# Refining a minibinder against a Myxococcia class II aldolase/adducin domain protein

The target was a class II aldolase/adducin N-terminal domain-containing protein from Myxococcia.

Target sequence: MNDGIIELLHDDEARLRAGALFGNPGDSLSLRIPGREELVLVTPEGPDPAAFPFKATGLEAADLHATIYRHRKDAGGILVGQTPWSAALASVGAKIPALFDEQARHIGSAGAPIPKGDHERLLRALGRGANVAIYGDCRICIGTTPNRVVFNAELFEKCAKAFVIACADGGRIRELPSWVRRVAGTRLRRDQNRAASSYAAGRIPEGMDGYG

Starting minibinder: MSDEELIRRLRDNLEILEKMPPSAPDERLRAVAREVVSDIRELERNGKLDRELDRLIAAGFKEAFKNIRRRRR

Predicted structure:
């Protein structure tokens, strides 16, 4: 097991816990081991981080993460869990529009909530390049790097809060112009393609941890 | 209104949203929700919206929207 990747996993866990974005029963966090078809995974109540192949092992959390890593070659890290505003967003039951430049740039198009167990719909949504999905009671968050997992989780919770409050206020929802969304989407796909190449070459992608 | 009074009103209104019967008029639901939103914004401006209160607000809206969907059936 790569000691460097485990240290990055612990760093991500600590940052996510500090923001109350990780720690509930049933939550799970993983990082891809660069250059290998393996992940390292931690849960709030489980033992030390453990390595898992991108194959079914019979452990529900590890198998879900593995399925996503097989489908998304650009994924460097995956966070699954419940958060207050993601749960509120799930109750709204609508697709979240792109409200912020950073949302369009780093998360992409998050679709409507997906019932737990509907793996086909989940993989279709993620196959379009989205870095967040509402799946059952949880949000699934993907990042091209370990840092990007944390940033995307923080960003999405803020987006979910803003949208739920806007819905409650009865005010008009001002989605970003379509050309802004297209430019951001092109940049996101470019990052994802570079990330996939980096991981295949056994490296974590560089130059993706800023807000640019 | 003091921050303590805003927080007290917010907590009361979140309880109302959570417990609002399906038969309540949509006007009443909207009025309570708008007051909650107004109080949230004031508390945010004052720097008084801590994590525990934020979580309570999210839980209240979760229930409120769940009830709205049930009404629309």
């Amino acid at each position: 097991m790569n000691d460097g990747i485990i240290e990055l996993l612990h760093d991500d866990e600590a940052r996510l816990r500090a923001g109350a974005l990780f720690g509930n029963p049933g939550d799970s966090l993983s990082l891809r081991i660069p250059g290998r078809e393996e992940l390292v995974l931690v849960t709030p109540e489980g033992p030390d981080p453990a390595a898992f192949p991108f194959k079914a092992t019979g452990l529900e959390a590890a198998d879900l993460h593995a399925t996503i890593y097989r489908h998304r070659k650009d994924a460097g890290g995956i966070l699954v869990g419940q958060t207050p505003w993601s749960a509120a967003l799930a109750s709204v039951g609508a697709k979240i529009p792109a409200l912020f430049d950073e949302q369009a740039r780093h998360i992409g198009s998050a679709g409507a909530p997906i019932p737990k167990g509907d793996h086909e719909r989940l993989l279709r949504a993620l196959g379009r390049g989205a870095n967040v999905a509402i799946y059952g009671d949880c949000r699934i968050c993907i990042g091209t790097t370990p840092n990007r997992v944390v940033f995307n989780a923080e960003l999405f919770e803020k987006c979910a809060k803003a949208f739920v409050i806007a819905c409650a206020d009865g005010g008009r929802i001002r989605e970003l112009p379509s050309w802004v969304r297209r430019v951001a989407g092109t940049r996101l796909r470019r990052d994802q393609n570079r990330a996939a190449s980096s991981y295949a070459a056994g490296r974590i992608p560089e130059g993706m941890d800023g807000y640019g | 209104m003091s921050d303590e009074e805003l927080i007290r009103r917010l907590r009361d209104n979140l309880e109302i949203l959570e417990k609002m019967p399906p038969s309540a008029p949509d006007e009443r639901l909207r009025a309570v929700a708008r007051e909650v939103v107004s109080d949230i914004r004031e508390l945010e401006r004052n720097g008084k919206l801590d994590r525990e209160l934020d979580r309570l607000i999210a839980a209240g809206f979760k229930e409120a929207f769940k009830n709205i969907r049930r009404r629309r059936r």

All structures and outcomes here were computed from models of the binding interface, and none was measured.

## Helix 3 along the target's Ala18 loop region, Trp85 and Ser91

Round 1 made the replacements Arg51Asp/Ile57Arg in the binder's helix 3. Arg51 had hydrogen-bonded to the backbone of target Ala18 and lain against Gly19 and Ala20, while Ile57 rested on target Trp85. Predicted affinity fell sharply, and the variant could not be placed reliably. Aspartate lacks arginine's reach and hydrogen-bond donors, and a charge may have suited the tryptophan face poorly.

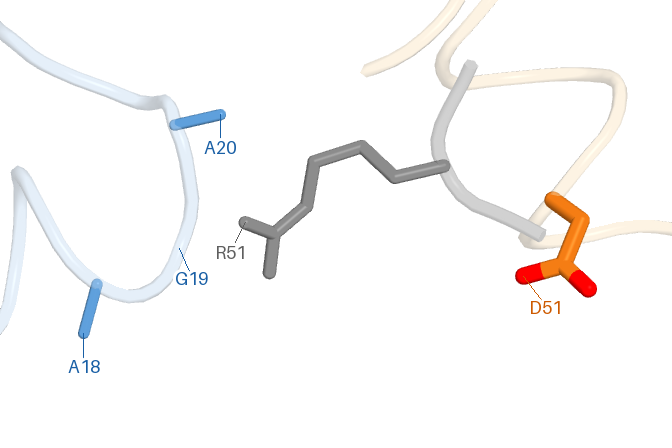
Arg51Asp laid onto the earlier pose, with the old side chain in gray, the new one in orange and target Ala18, Gly19 and Ala20 in blue. In every panel, a dashed line is a polar contact in that particular model; the text counts only contacts that most of the models share.

Round 2 tried Lys62Trp/Arg69His. Lys62 had touched target Ala87 and Ala88 and bonded to Ser91 through its backbone; Arg69 had bonded to Ser91's backbone. The variant badly underperformed in silico, with no dependable binding geometry. Rigid rings may have been unable to follow this surface as the long, flexible chains did.

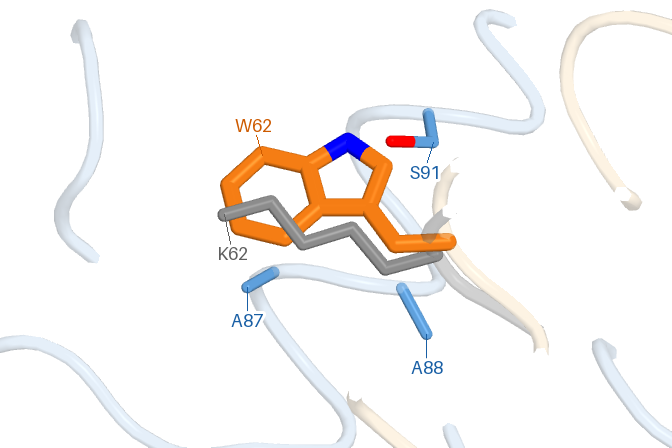
Lys62Trp laid onto the earlier pose beside target Ala87, Ala88 and Ser91.

In round 3, Asp54Glu/Phe61His changed both a residue that hydrogen-bonded to target Trp85 and salt-bridged to Lys161, and a ring seated on Trp85, Val164 and Ala168. A steep fall in predicted affinity followed, and the pose became uncertain. The longer acid may have misaligned its bonds, or histidine may have been too polar for the hydrophobic patch.

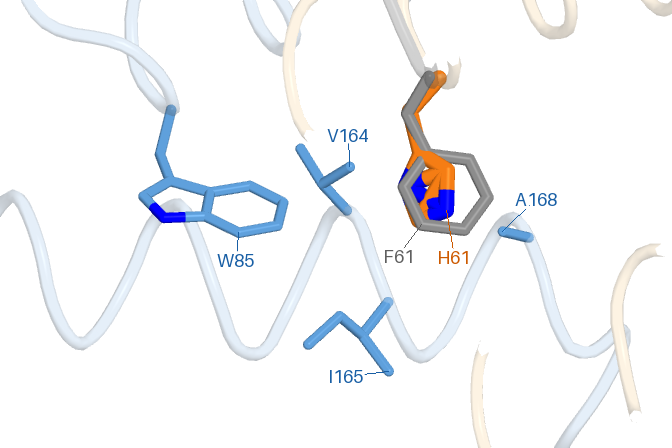
Phe61His with target Trp85, Val164, Ile165 and Ala168.

## Helix 3 and the patch around target Val92 and Val164

Round 4 introduced Phe65Gln/Lys66Asp. Phe65 had spanned target Ser91, Val92, Val164, Cys167 and Ala168, whereas Lys66 only grazed Ser91. Predicted affinity fell. Asp66 gained a hydrogen bond to Ser91 and binder Lys62 lost its backbone bond there, while Gln65 reached only Ser91 and Val92. The lost hydrophobic coverage was the likelier cost.

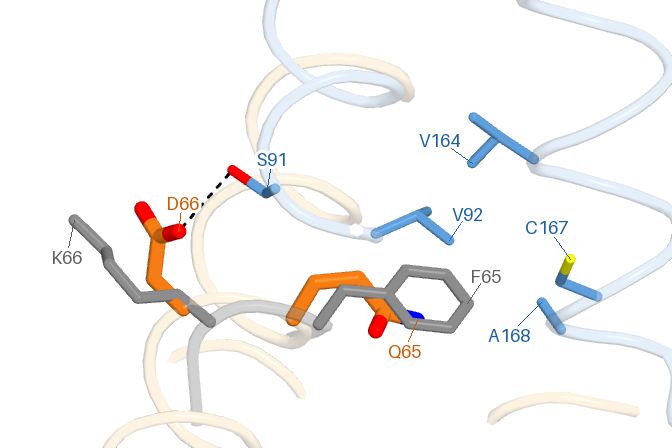
Phe65Gln/Lys66Asp with target Ser91, Val92, Val164, Cys167 and Ala168.

Round 5, Arg51Lys/Arg69Met, altered the arginines bonded to the target backbone at Ala18 and Ser91. It underperformed the working design, still the starting sequence, in silico. Lys51 kept its bond but left Gly19 and Ala20, and Met69 merely brushed Val92. Arginine's flat, hydrogen-bonding tip probably served these edges better.

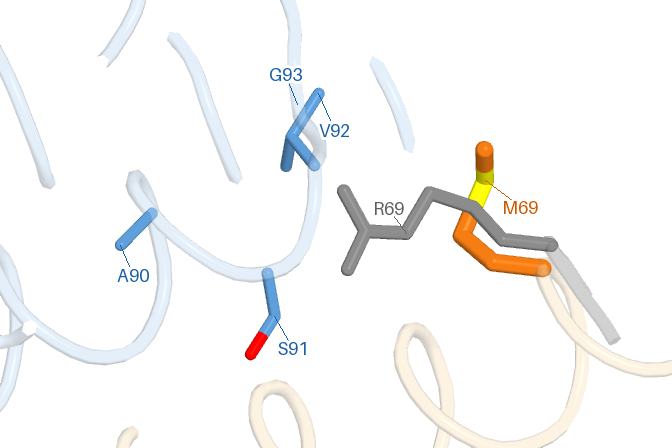
Arg69Met with target Ala90, Ser91, Val92 and Gly93.

Round 6 applied Phe61Met/Phe65Leu to the rings covering the target from Trp85 to Val92 and Cys167. Predicted affinity dropped. Met61 kept its predecessor's partners and binder Arg69 picked up Val92, but Leu65 made only glancing contacts. Hydrophobicity alone seemed insufficient at position 65, where a broad ring covered more surface.

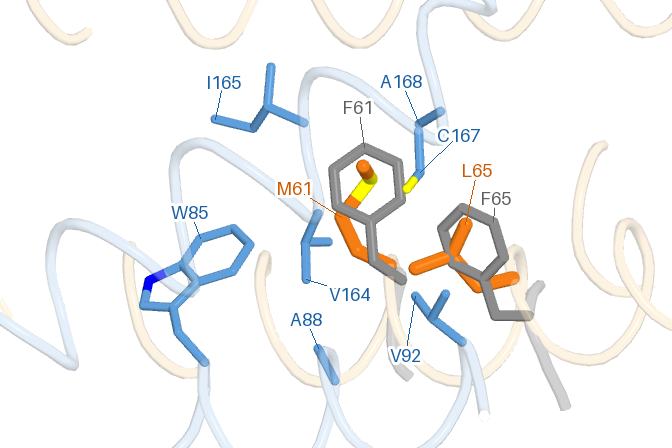
Phe61Met/Phe65Leu with target Trp85, Ala88, Val92, Val164, Cys167 and Ala168.

Round 7 combined Ala33Gly/Leu49Met/Phe65Met. Ala33 in helix 2 had skimmed target Ala168, Leu49 in a loop had skimmed Lys161, and Phe65 had covered the Val92 patch. This variant underperformed severely in silico and had no reliable pose. Losing the ring was a plausible cause, though glycine could also have loosened helix 2.

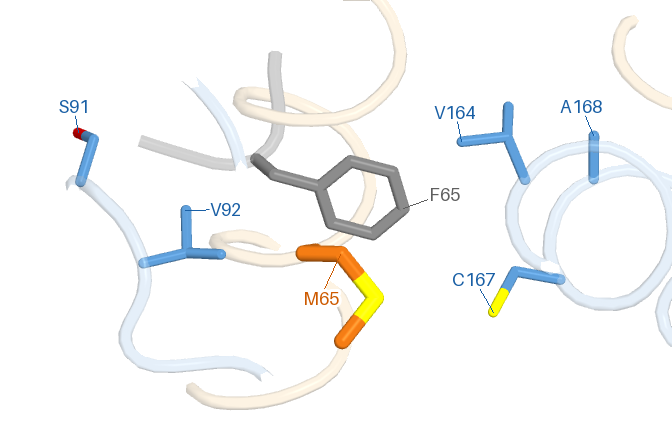
Phe65Met with target Ser91, Val92, Val164, Cys167 and Ala168.

In round 8, Arg41Lys/Phe61Trp/Arg69Leu changed the binder's salt bridge to target Asp169, its ring beside Trp85 and its bond to Ser91. Predicted affinity plunged, leaving the placement unresolved. Tryptophan may have been too bulky, and leucine's side chain could not hydrogen-bond, but the effects were inseparable.

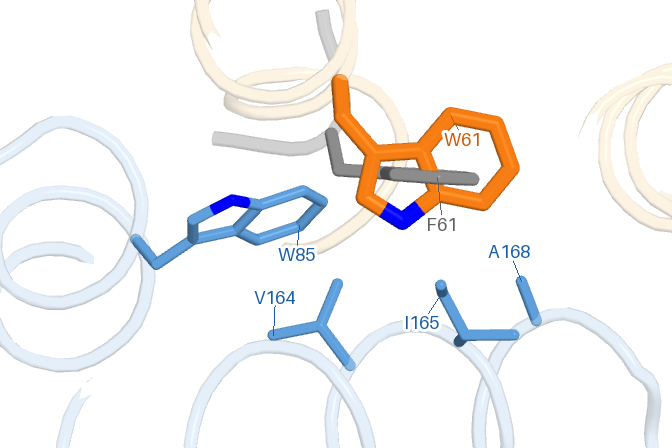
Phe61Trp with target Trp85, Val164, Ile165 and Ala168.

Round 9 paired Phe61His/Arg69Glu, at the residues touching the target's Trp85 patch and Ser91. Again predicted affinity fell steeply, without a trustworthy pose. Histidine's polarity was a suspect shared with round 3, and glutamate could not donate a bond to a backbone carbonyl.

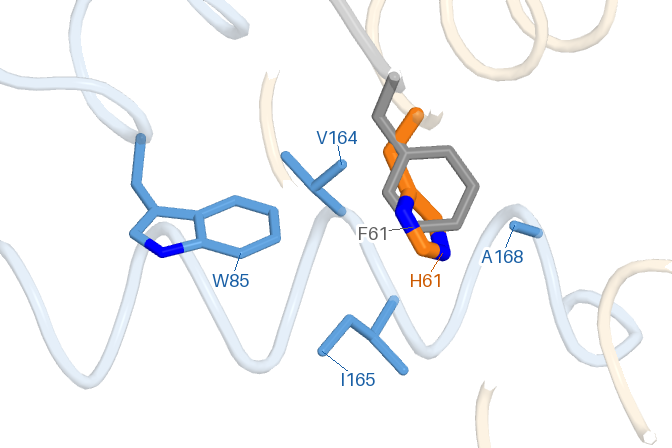
Phe61His, from round 9, with target Trp85, Val164, Ile165 and Ala168.

## Helix 2 and its neighbours facing target Lys161 to Asp169

Round 10 tested Ala33Ser/Ser38Arg. Ala33 had only just reached target Ala168, and Ser38 had no persistent contact. The variant outperformed the starting sequence in silico and became the working design. Ser33 sat more firmly on Ala168, while Arg38 found no steady partner. Extra positive charge near target Asp169 may have helped, but the contacts explained little.

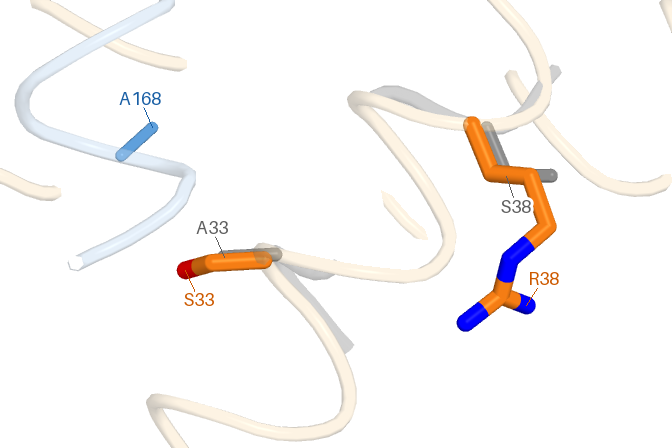
Ala33Ser/Ser38Arg with target Ala168.

Round 11 brought Glu44Leu/Ile57Phe. Glu44 had salt-bridged to target Lys161, and Ile57 had leaned on Trp85. Predicted affinity fell far below the working design's, and no convincing pose emerged. Leucine offered the lysine no polar partner, and phenylalanine may have crowded the tryptophan.

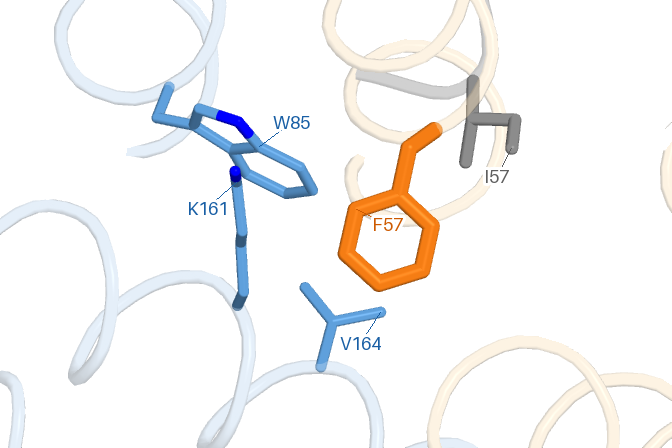
Ile57Phe with target Trp85, Lys161 and Val164.

Round 12 made Asp26Glu/Val37Ala. Asp26 had no lasting target contact, whereas Val37 pressed on target Ile165, Ala168 and Asp169. Predicted affinity rose, and both replacements were carried forward. Glu26 stayed clear of the target and Ala37 gave up Ile165. Elsewhere on the binder, Arg38 gained a salt bridge to Asp169 and Ile40 reached Trp85 and Ile165, although Arg34 lost its bond to Asp169's backbone. The smaller, helix-favoring alanine may have let helix 2 settle closer.

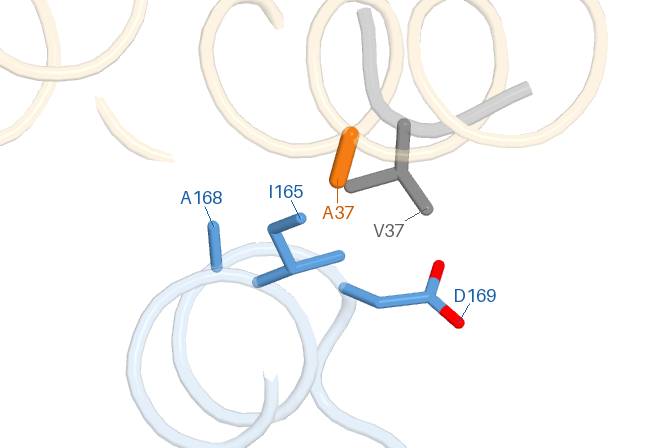
Val37Ala with target Ile165, Ala168 and Asp169.

In round 13 came Ile40Ala/Phe61Leu/Lys66Asp. Ile40 had been touching target Trp85 and Ile165, Phe61 the Trp85, Val164 and Ala168 patch, and Lys66 the edge of Ser91. The combination outperformed the working design in silico and succeeded it.

Ala40 withdrew from the target, binder Ala37 regained Ile165, and Leu61 kept the ring's partners. Asp66 hydrogen-bonded to Ser91, as did binder Lys62 in place of its earlier backbone bond. Smaller hydrophobic side chains may have allowed a snugger fit. Asp66 had also appeared in round 4, so it was evidently no guarantee of a gain, and no single replacement could be credited.

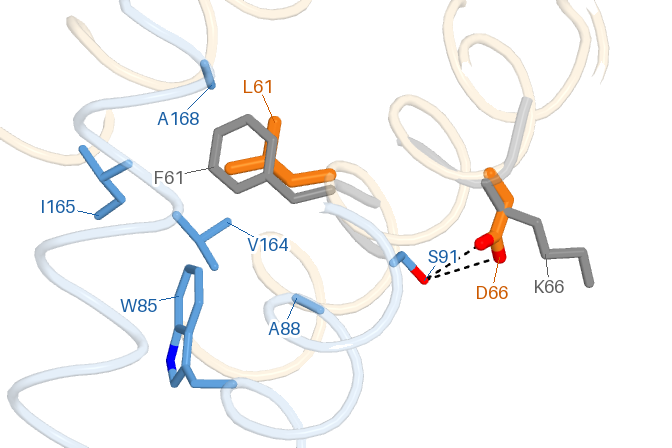
Phe61Leu/Lys66Asp with target Trp85, Ala88, Ser91, Val164, Ile165 and Ala168.

## The rim around target Pro84 and Asp169

Round 14 tried Glu44Gln/Arg55Gln, at residues that salt-bridged to target Lys161 and lay on Pro84. Predicted affinity held about level, and the working design stayed. Gln44 hydrogen-bonded to Lys161 and Gln55 still met Pro84, suggesting that neutral polar chains could stand in for these charges.

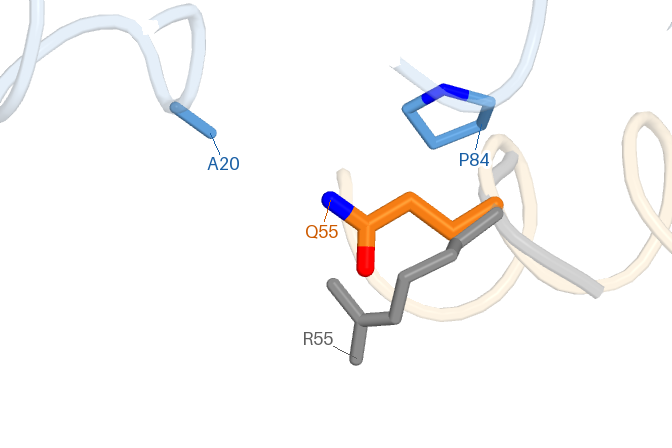
Arg55Gln with target Ala20 and Pro84.

Round 15 tested Ser33Ala/Arg34Lys. Ser33 by then only brushed target Ala168, and Arg34 rested against Asp169. The variant roughly matched the working design in silico and was not adopted. Both contacts persisted, hinting that the serine from round 10 was dispensable by this stage.

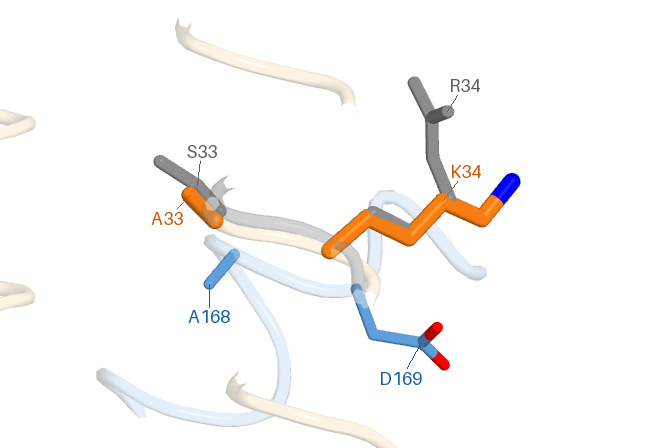
Ser33Ala/Arg34Lys with target Ala168 and Asp169.

Round 16 combined Arg51Gln/Ala58Asp/Leu61Ala. Arg51 had held the target's Ala18 backbone, Ala58 had nestled against Pro84 and Trp85, and Leu61 had covered Trp85, Val164 and Ala168. Predicted affinity collapsed, along with confidence in the pose. Aspartate probably forced a charge into a tight nonpolar spot, while alanine may have left a cavity and glutamine a looser edge.

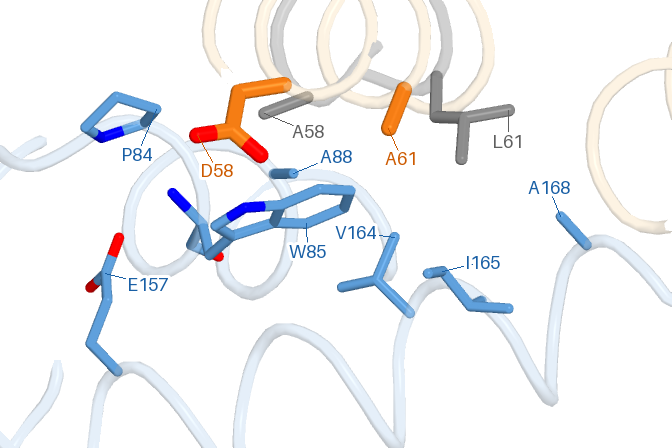
Ala58Asp/Leu61Ala laid onto the earlier pose, with target Pro84, Trp85, Ala88, Val164, Ile165 and Ala168.

Round 17 introduced Arg41Ile/Asn46Arg. Arg41 had touched target Ile165 and salt-bridged to Asp169, while Asn46 had no regular contact. Predicted affinity scarcely moved, so neither replacement was kept. Ile41 retained only Ile165, and Arg46 found no steady partner. Binder Arg38 may have been enough to satisfy Asp169.

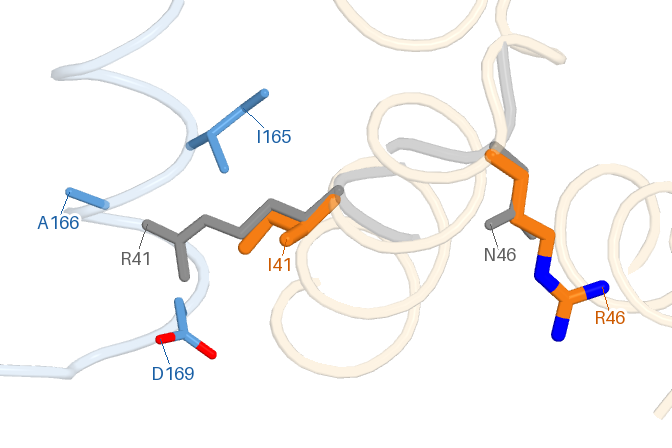
Arg41Ile/Asn46Arg with target Ile165, Ala166 and Asp169.

## The interface as a whole

The best design came from round 13 and carried Asp26Glu/Ala33Ser/Val37Ala/Ser38Arg/Ile40Ala/Phe61Leu/Lys66Asp. It far outperformed the start in silico, with a confidently modelled interface.

Final minibinder: MSDEELIRRLRDNLEILEKMPPSAPEERLRAVSREVARDARELERNGKLDRELDRLIAAGLKEAFDNIRRRRR

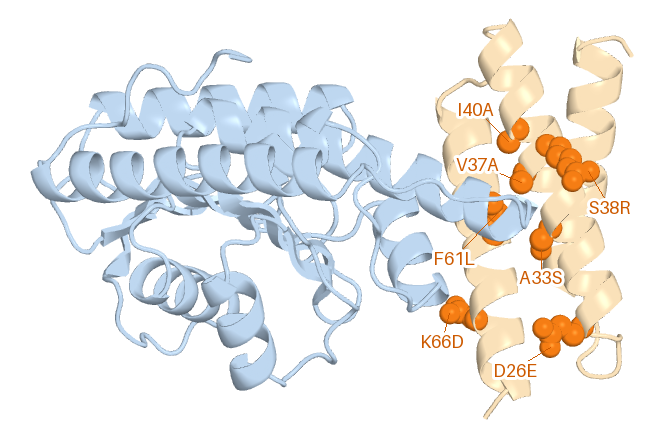
The final complex, with the target in pale blue, the binder in pale orange and side chains that differ from the start as orange spheres.

The predictions favored a closely fitted hydrophobic centre on helix 3. Binder Ile57 and a small Ala58 met target Trp85, a medium-sized Leu61 covered Trp85, Val164 and Ala168, and a broad Phe65 spanned Ser91, Val92, Cys167 and Ala168. On helix 2, they favored alanines at 37 and 40, near target Ile165.

Around that centre, the models favored polar partners: binder Arg51 for the target's Ala18 backbone, Asp54 for Trp85 and Lys161, glutamate or glutamine at 44 for Lys161, and an arginine such as Arg38 for Asp169. Binder Lys62, Asp66 and Arg69 gathered around target Ser91. Positions 33, 34, 41, 46 and 55 appeared more tolerant.

The predictions disfavored variants with charge at 57 or 58, a ring at 57 or 62, leucine at 44, or histidine, tryptophan or alanine at 61. Every variant that lost Arg51, Phe65 or Arg69 also underperformed in silico. Because replacements always came in groups, these preferences remain inferences about the individual positions.